# Side-chain swaps in a minibinder against 7-cyano-7-deazaguanine reductase

## The starting interface

The starting design was a helical minibinder of 92 residues, modelled with its third helix lying across 7-cyano-7-deazaguanine reductase from Gammaproteobacteria. All structures were computed, so every effect on binding described here is a prediction and not a measurement.

Target sequence: MNRKYLGKNVNNSKKKDIFLILDPIIRKKEQAKYTNLQESKYGIDIWNAYEFSYLDKQKSPRLAILEIIIPSKSAITIESKSMKIYLNSFFNKDFLNTSEVIKTIKNDLSNICKISVKVRIKKTFAKKPSSISLIDNNNRITKPNKVYKFEAFRSLCPVTNQPDWAVIYIRSSGTMNIAWLTKYFLSFRNTGEFHELCIDKIFSKIVNEYKPDKFCVYGRFLRRGGIDINPMRANANEYMFLNFREDAQ

Starting binder sequence: SKREKAKKLAEKLIKILKRLAKRGNKDIEKVAKKVQEYANDPPVDLAEVMDFYVKKLEAILDKDKNPKHAKENKKALKESKKLLKKVKKLAQ

Modelled complex:
């Protein structure tokens, strides 16, 4: 398509072009809008890009699912529309091999985020964990160490005001009131908020309310524009979830 | 204080950006607005913020092929990188 302008003309400018294309979100500035957010000890944001395409050394087209993992402690994360534009720009770029494509994206995103970002091409998703739905659950409290889900989570995009749907997964070493959890998750349905900050707020609220020894919250948001963003926050590494795919993602 | 010193350095960068923006370059205007926003209420990560926007300025100026701008662009970028270096030292 526009290979002449993308491929060879701007070796120095090519490296700098990421600052024109990618828009930053400053985590601490966004978090400061809310009082007393408690940071998790462990946290990542998992991005899956389902429409990632490039050309190999024979100029054969490749279409792949790209996994990007950004540590939640990064000073900067990336605005999702700009990430889509950046990843889509690869569709006519030539690469010698898959390792070179991955290395390019890893270096670009790590440079923006000021932290090492993990990038790989996914062949398969992990198996979904066994889980118990909070919806229509007649029990008063959760069981320790069991995975619970809330499959009707809704918030609004703070930029477009369009709904963002998710399945929220939680796991705690303690017990939690099921009616309280359901009411709390429902309270987000008309709240304009970034995916990452929704999960930051849920982590902080539950940890402050229940003070569990081990806890993880994980949002599996439905994709938009071929990309989903799946923030995970935990105070115990062994409670973290794998990158599994929810049915509607 | 370190916070006040960092704010003053960000304000100096804003002056450079506003001077360049008088050419009517909308991208530089947007950078100036963003840096002003952060200078008004500096985040803990101000050095990382300024690093991003100085690199964004460099990318914008690299695409400016107007020979009448070349000398000022080189000087402004050099000054901006100097300010960034100072902010990074404060953050240590």
């Amino acid at each position: 398509m526009n290979r002449k302008y993308l491929g060879k003309n701007v070796n120095n400018s090519k490296k700098k072009d990421i600052f024109l294309i990618l828009d930053p979100i400053i985590r601490k500035k966004e978090q400061a809008k809310y009082t007393n957010l408690q940071e998790s000890k462990y946290g990542i944001d998992i991005w899956n890009a389902y429409e990632f395409s490039y050309l190999d050394k024979q100029k054969s087209p490749r279409l792949a699912i790209l996994e990007i993992i950004i540590p939640s402690k990064s000073a900067i994360t990336i605005e999702s529309k700009s990430m889509k534009i950046y990843l889509n720009s690869f569709f006519n770029k030539d690469f010698l091999n898959t390792s070179e494509v991955i290395k390019t994206i890893k270096n670009d995103l790590s440079n923006i985020c000021k932290i090492s970002v993990k990038v790989r091409i996914k062949k398969t998703f992990a198996k979904k964990p066994s889980s118990i739905s909070l919806i229509d659950n007649n029990n008063r409290i959760t069981k320790p160490n069991k995975v619970y889900k809330f499959e009707a989570f809704r918030s609004l995009c703070p930029v477009t005001n369009q709904p963002d749907w998710a399945v929220i997964y939680i796991r705690s070493s303690g017990t939690m009131n099921i009616a309280w959890l359901t009411k709390y998750f429902l309270s987000f349905r008309n709240t304009g908020e970034f995916h990452e900050l929704c999960i930051d707020k849920i982590f902080s609220k539950i940890v402050n309310e229940y003070k569990p020894d081990k806890f993880c919250v994980y949002g599996r948001f439905l994709r938009r524009g071929g990309i989903d963003i799946n923030p995970m926050r935990a105070n115990a590494n062994e409670y973290m979830f794998l990158n599994f795919r929810e049915d509607a993602q | 204080s370190k916070r006040e010193k960092a704010k003053k350095l960000a304000e100096k960068l804003i002056k450079i950006l506003k001077r360049l923006a008088k050419r009517g370059n909308k991208d530089i205007e947007k950078v100036a607005k963003k840096v002003q926003e952060y200078a008004n209420d500096p985040p803990v990560d101000l050095a990382e913020v300024m690093d991003f926007y100085v690199k964004k300025l460099e990318a914008i100026l690299d695409k400016d092929k107007n020979p009448k701008h070349a000398k000022e662009n080189k000087k402004a970028l050099k000054e901006s990188k100097k300010l960034l270096k100072k902010v990074k030292k404060l953050a240590q």

Midway along helix 3, binder Phe52 rested against target Phe19, Pro24 and Ile112, while binder Lys56 reached target Phe19 and Asp23. Earlier in the helix, Glu48 and Asp51 met target Lys114. Later, Glu58, Asp62 and Lys63 formed salt bridges with target Lys16 or Asp17. From helix 2, binder Tyr38 touched target Ile26 and Lys29.

Each trial made one swap in the parent, meaning the best binder design up to that point.

## Along helix 3, from target Lys114 to Lys16

The first trial, E48R, had a strongly negative predicted effect. Binder Glu48 had lain against target Lys114, whereas arginine lay against target Ile76. Binder Asp45 lost target Ala75, and binder Ile60 gained target Leu20. Placing a positive charge near Lys114 was probably unfavorable.

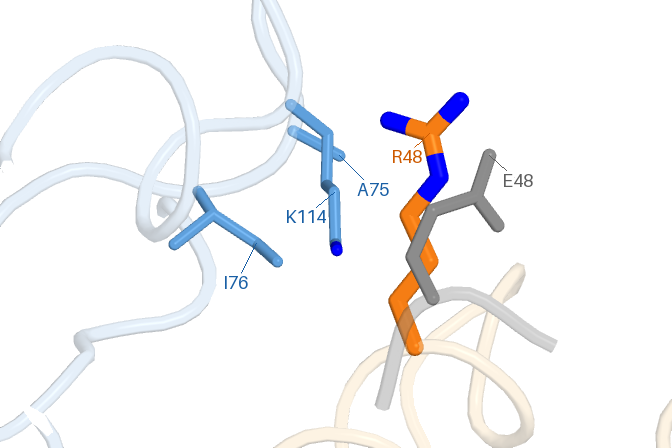
The E48R swap, with the old side chain in gray, the new one in orange, and target Ala75, Ile76 and Lys114 in blue. In every panel, a dashed line is a polar contact in that particular model; the discussion ignores those that don't recur across predictions.

For A59L, the predicted effect was large and negative. Leucine kept the alanine's contacts with target Lys16 and Leu20 and added Phe19. Hydrogen bonds also appeared from binder Tyr38 to the target Ile26 backbone and from binder Asp41 to target Gln31. However, binder Glu58 lost its packing and salt bridge with Lys16, and binder Asp45 left target Ala75. The larger side chain may have changed how the helix was seated.

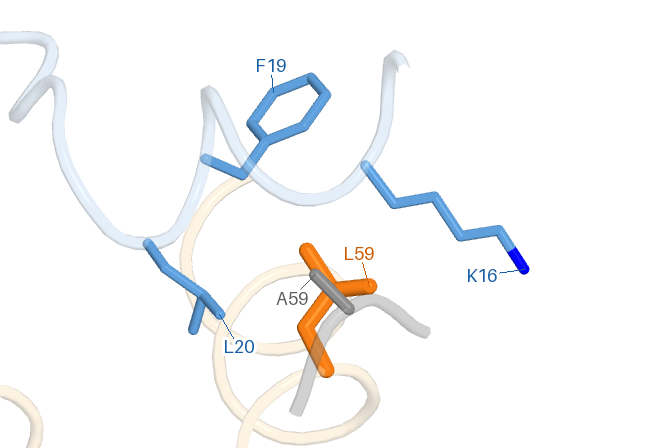
A59L with target Lys16, Phe19 and Leu20.

K56F gave a sharply negative predicted effect. Binder Lys56 had packed against target Phe19, hydrogen-bonded to its backbone and paired with target Asp23. The variant could not be placed reliably on the target, so its contacts were unknown. A phenyl ring can supply neither polar interaction, which may explain the result.

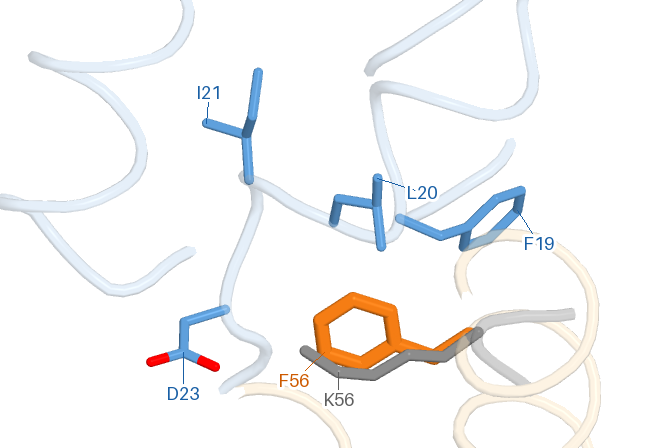
K56F with target Phe19, Leu20, Ile21 and Asp23.

The predicted effect of E58K was also strongly negative. Binder Glu58 had lain along target Lys16 and formed a salt bridge with it, but lysine found no consistent partner. Reversing the charge presumably turned attraction into repulsion.

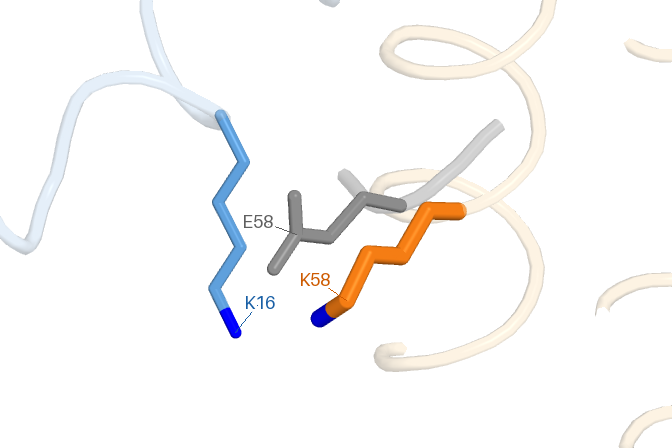
E58K beside target Lys16.

With D62G, the predicted effect was negative, though less severe. The salt bridge from binder Asp62 to target Lys16 disappeared, and glycine made no lasting contact. Its flexibility may also have weakened the helix.

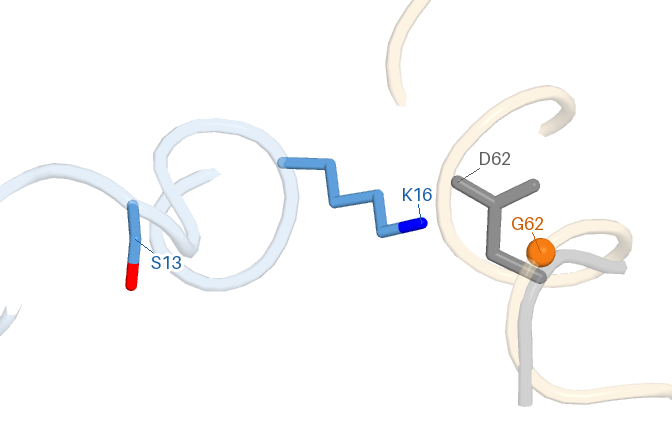
D62G with target Ser13 and Lys16.

## Around target Lys114 and Ile76

D51S produced a large negative predicted effect. Binder Asp51 had both touched and ion-paired with target Lys114, whereas serine held no stable contact with the target. A new hydrogen bond from binder Lys56 to the target Leu20 backbone apparently could not offset the missing charge pair.

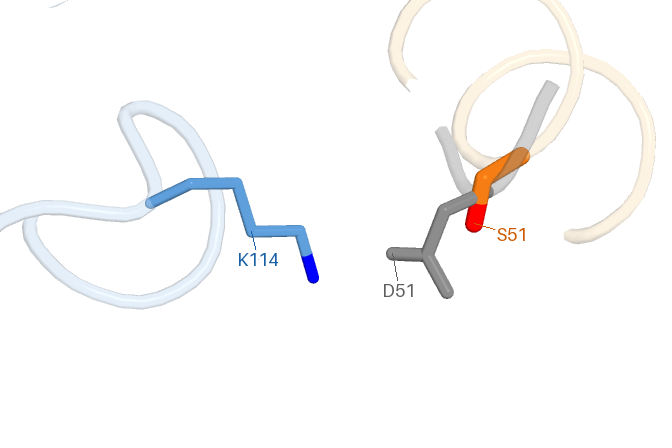
D51S beside target Lys114.

At the same position, D51W had a negative predicted effect. Tryptophan spread over target Phe19, Asn111, Ile112 and Lys114, and binder Lys55 no longer sat close to the like charge of Lys114. Yet the Asp51 salt bridge was gone, and binder Glu58 lost its hold on target Lys16. The added packing may explain why tryptophan cost less than serine, although neither matched the acid.

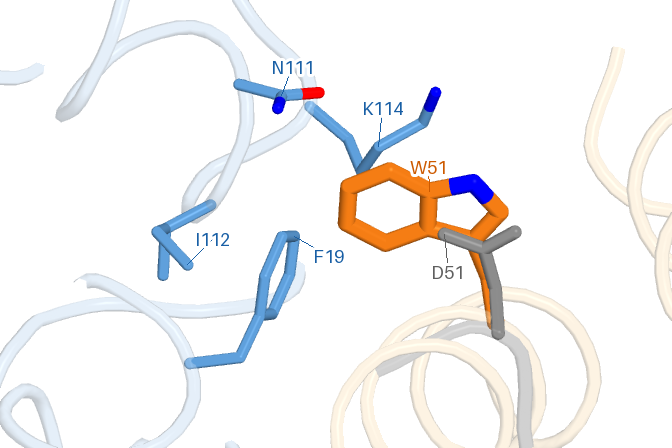
D51W with target Phe19, Asn111, Ile112 and Lys114.

The predicted effect of E48V was positive. Where glutamate had touched target Lys114, valine settled against target Ala75 and Ile76. Binder Phe52 also reached Ile76, while binder Asp45 lost Ala75. Arginine had contacted Ile76 too, so the benefit probably came from meeting this nonpolar patch with a compact, uncharged side chain. This variant replaced the starting design as the parent.

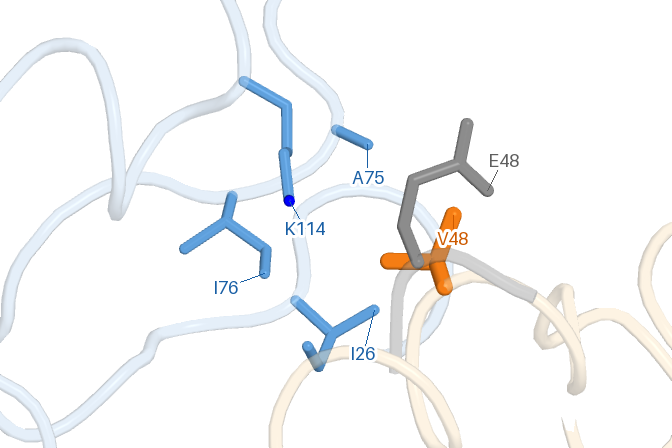
E48V with target Ile26, Ala75, Ile76 and Lys114.

## The edge at target Ile26, Lys28 and Lys29

In the Y38W trial, the predicted effect was negative. Binder Tyr38 had rested on target Ile26 and Lys29, but tryptophan only grazed them. The larger ring seemed to fit this edge less well, and tyrosine was retained.

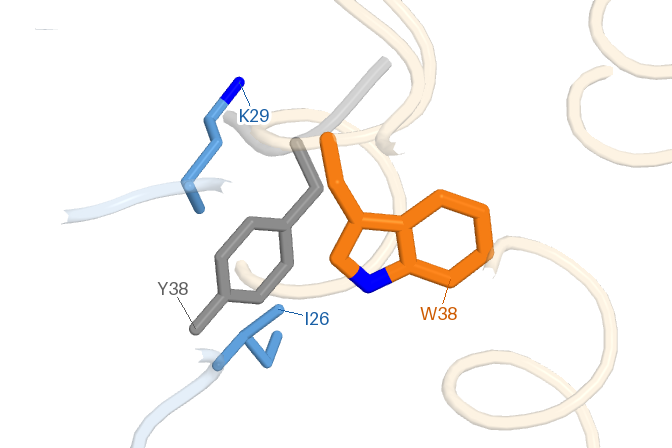
Y38W with target Ile26 and Lys29.

D45I had a positive predicted effect. Binder Asp45 had no consistent target contact in the parent, whereas isoleucine lay against target Lys28 and Lys29, plausibly using the hydrocarbon stems of those lysines. Binder Asp41 gained contact with Lys29, and binder Val48 with target Ile26. Farther away, binder Lys56 reached target Leu20 but lost its hydrogen bond to the target Phe19 backbone. D45I was carried forward alongside E48V.

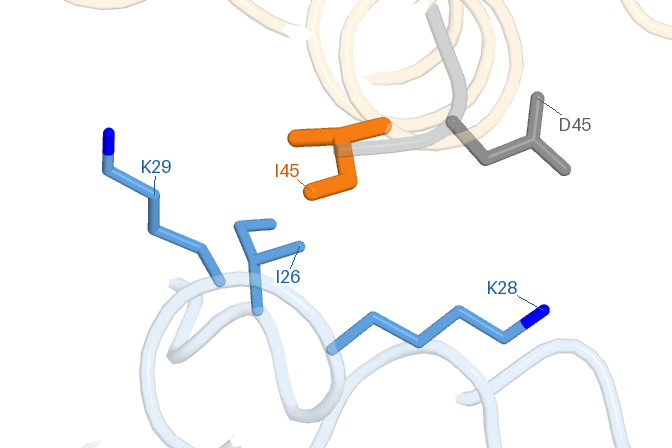
D45I with target Ile26, Lys28 and Lys29.

## Around target Phe19 and Leu20

The predicted effect of K55N was essentially neutral. Asparagine kept the contact with target Phe19, removed a positive charge near target Lys114 and hydrogen-bonded to target Lys16. Meanwhile, binder Glu58 stopped packing against Lys16. These changes may have cancelled out, and the parent kept Lys55.

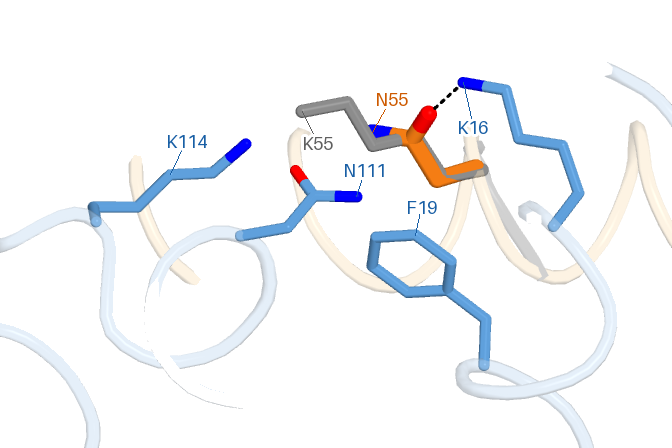
K55N with target Lys16, Phe19, Asn111 and Lys114.

F52V brought a strongly negative predicted effect. Binder Phe52 had spanned target Phe19, Pro24, Ile76 and Ile112, of which valine reached only Pro24. Binder Ile45 also lost target Lys29. Binder Lys56 exchanged its contact with target Leu20 for bonds to the Phe19 backbone and target Asp23, and binder Ile60 picked up Leu20. Valine was probably too small to cover the hydrophobic patch, whatever its neighbors gained.

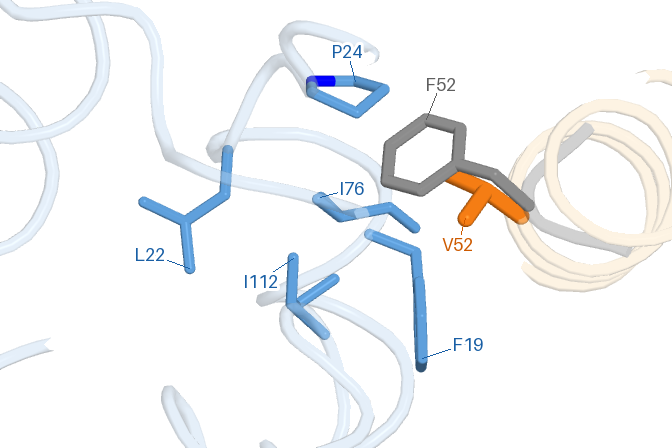
F52V with target Phe19, Leu22, Pro24, Ile76 and Ile112.

K63R was about neutral in its predicted effect and was not adopted. Like lysine, arginine touched target Leu20, but it lacked the salt bridge to target Asp17. This suggested that the charge pair at this end of the interface contributed little.

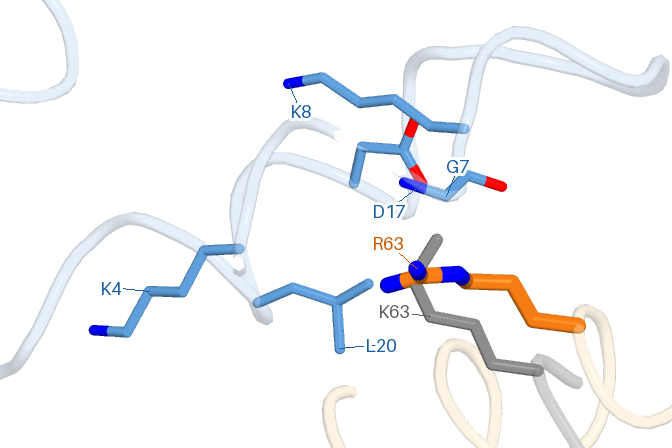
K63R with nearby target residues, including Asp17 and Leu20.

For F52M, the predicted effect was heavily negative. The aromatic ring that had bridged the target's hydrophobic patch was removed, and no dependable bound arrangement emerged from which to read new contacts. Together with F52V, this suggested that the site needed the breadth and shape of the ring as well as its nonpolar character.

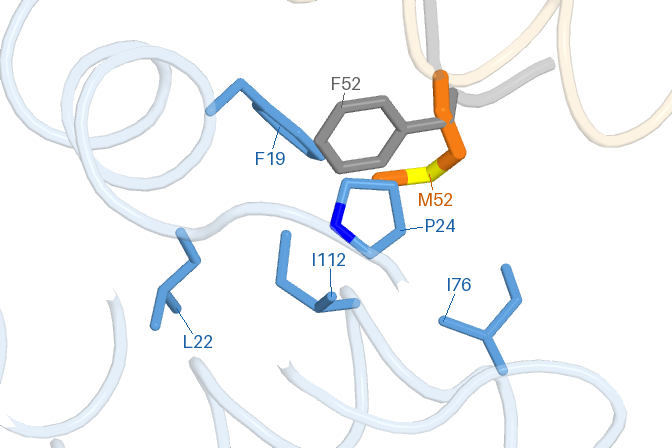
F52M with target Phe19, Leu22, Pro24, Ile76 and Ile112.

K56R yielded a positive predicted effect and was kept. In the parent, binder Lys56 simply lay against target Phe19 and Leu20. Arginine gave up Leu20 but stayed on Phe19, hydrogen-bonded to the backbones of target Phe19 and Leu22, and formed a salt bridge with target Asp23. Its guanidinium group can serve several acceptors at once, which probably suited this site better than the amine of lysine or the nonpolar ring of phenylalanine.

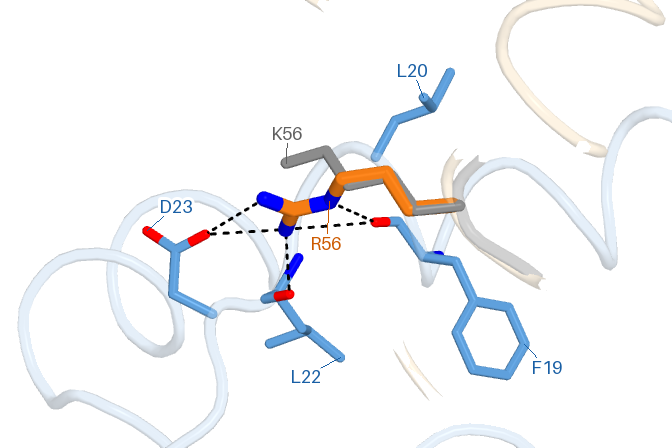
K56R with target Phe19, Leu20, Leu22 and Asp23.

## The interface as a whole

The best design was E48V/D45I/K56R. Its predicted binding ranked far above that of the starting design, and its interface was modelled with confidence.

Final binder sequence: SKREKAKKLAEKLIKILKRLAKRGNKDIEKVAKKVQEYANDPPVILAVVMDFYVKRLEAILDKDKNPKHAKENKKALKESKKLLKKVKKLAQ

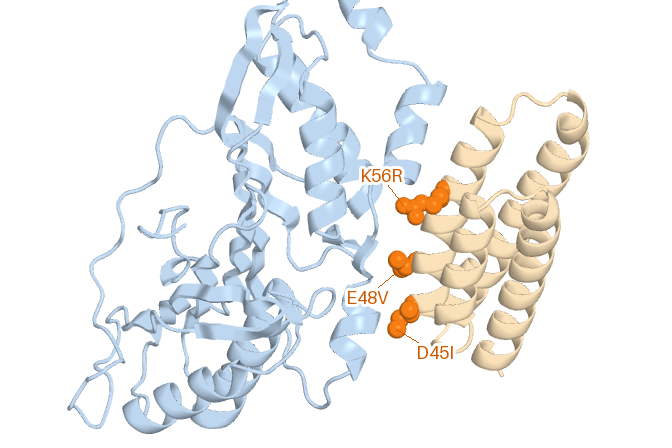
The final complex, with the target in pale blue, the binder in pale orange and the side chains that differ from the start as orange spheres.

The predictions favored a helix anchored by phenylalanine at binder position 52, covering target Phe19, Pro24, Ile76 and Ile112. Beside it, they favored arginine at 56 to engage the target backbone and Asp23. Branched nonpolar residues suited binder positions 48, against target Ile26, Ala75 and Ile76, and 45, against target Lys28 and Lys29. Acids were preferred at binder position 51, facing target Lys114, and at 58 and 62, facing target Lys16. Binder positions 55 and 63 tolerated the swaps tried there.

The predictions argued against removing those acids, placing a positive charge at 48 or 58, replacing the ring at 52, or putting a nonpolar ring at 56. Enlarging binder Ala59 or Tyr38 was also disfavored, and extra packing did not pay where it came with the loss of a salt bridge to target Lys16 or Lys114.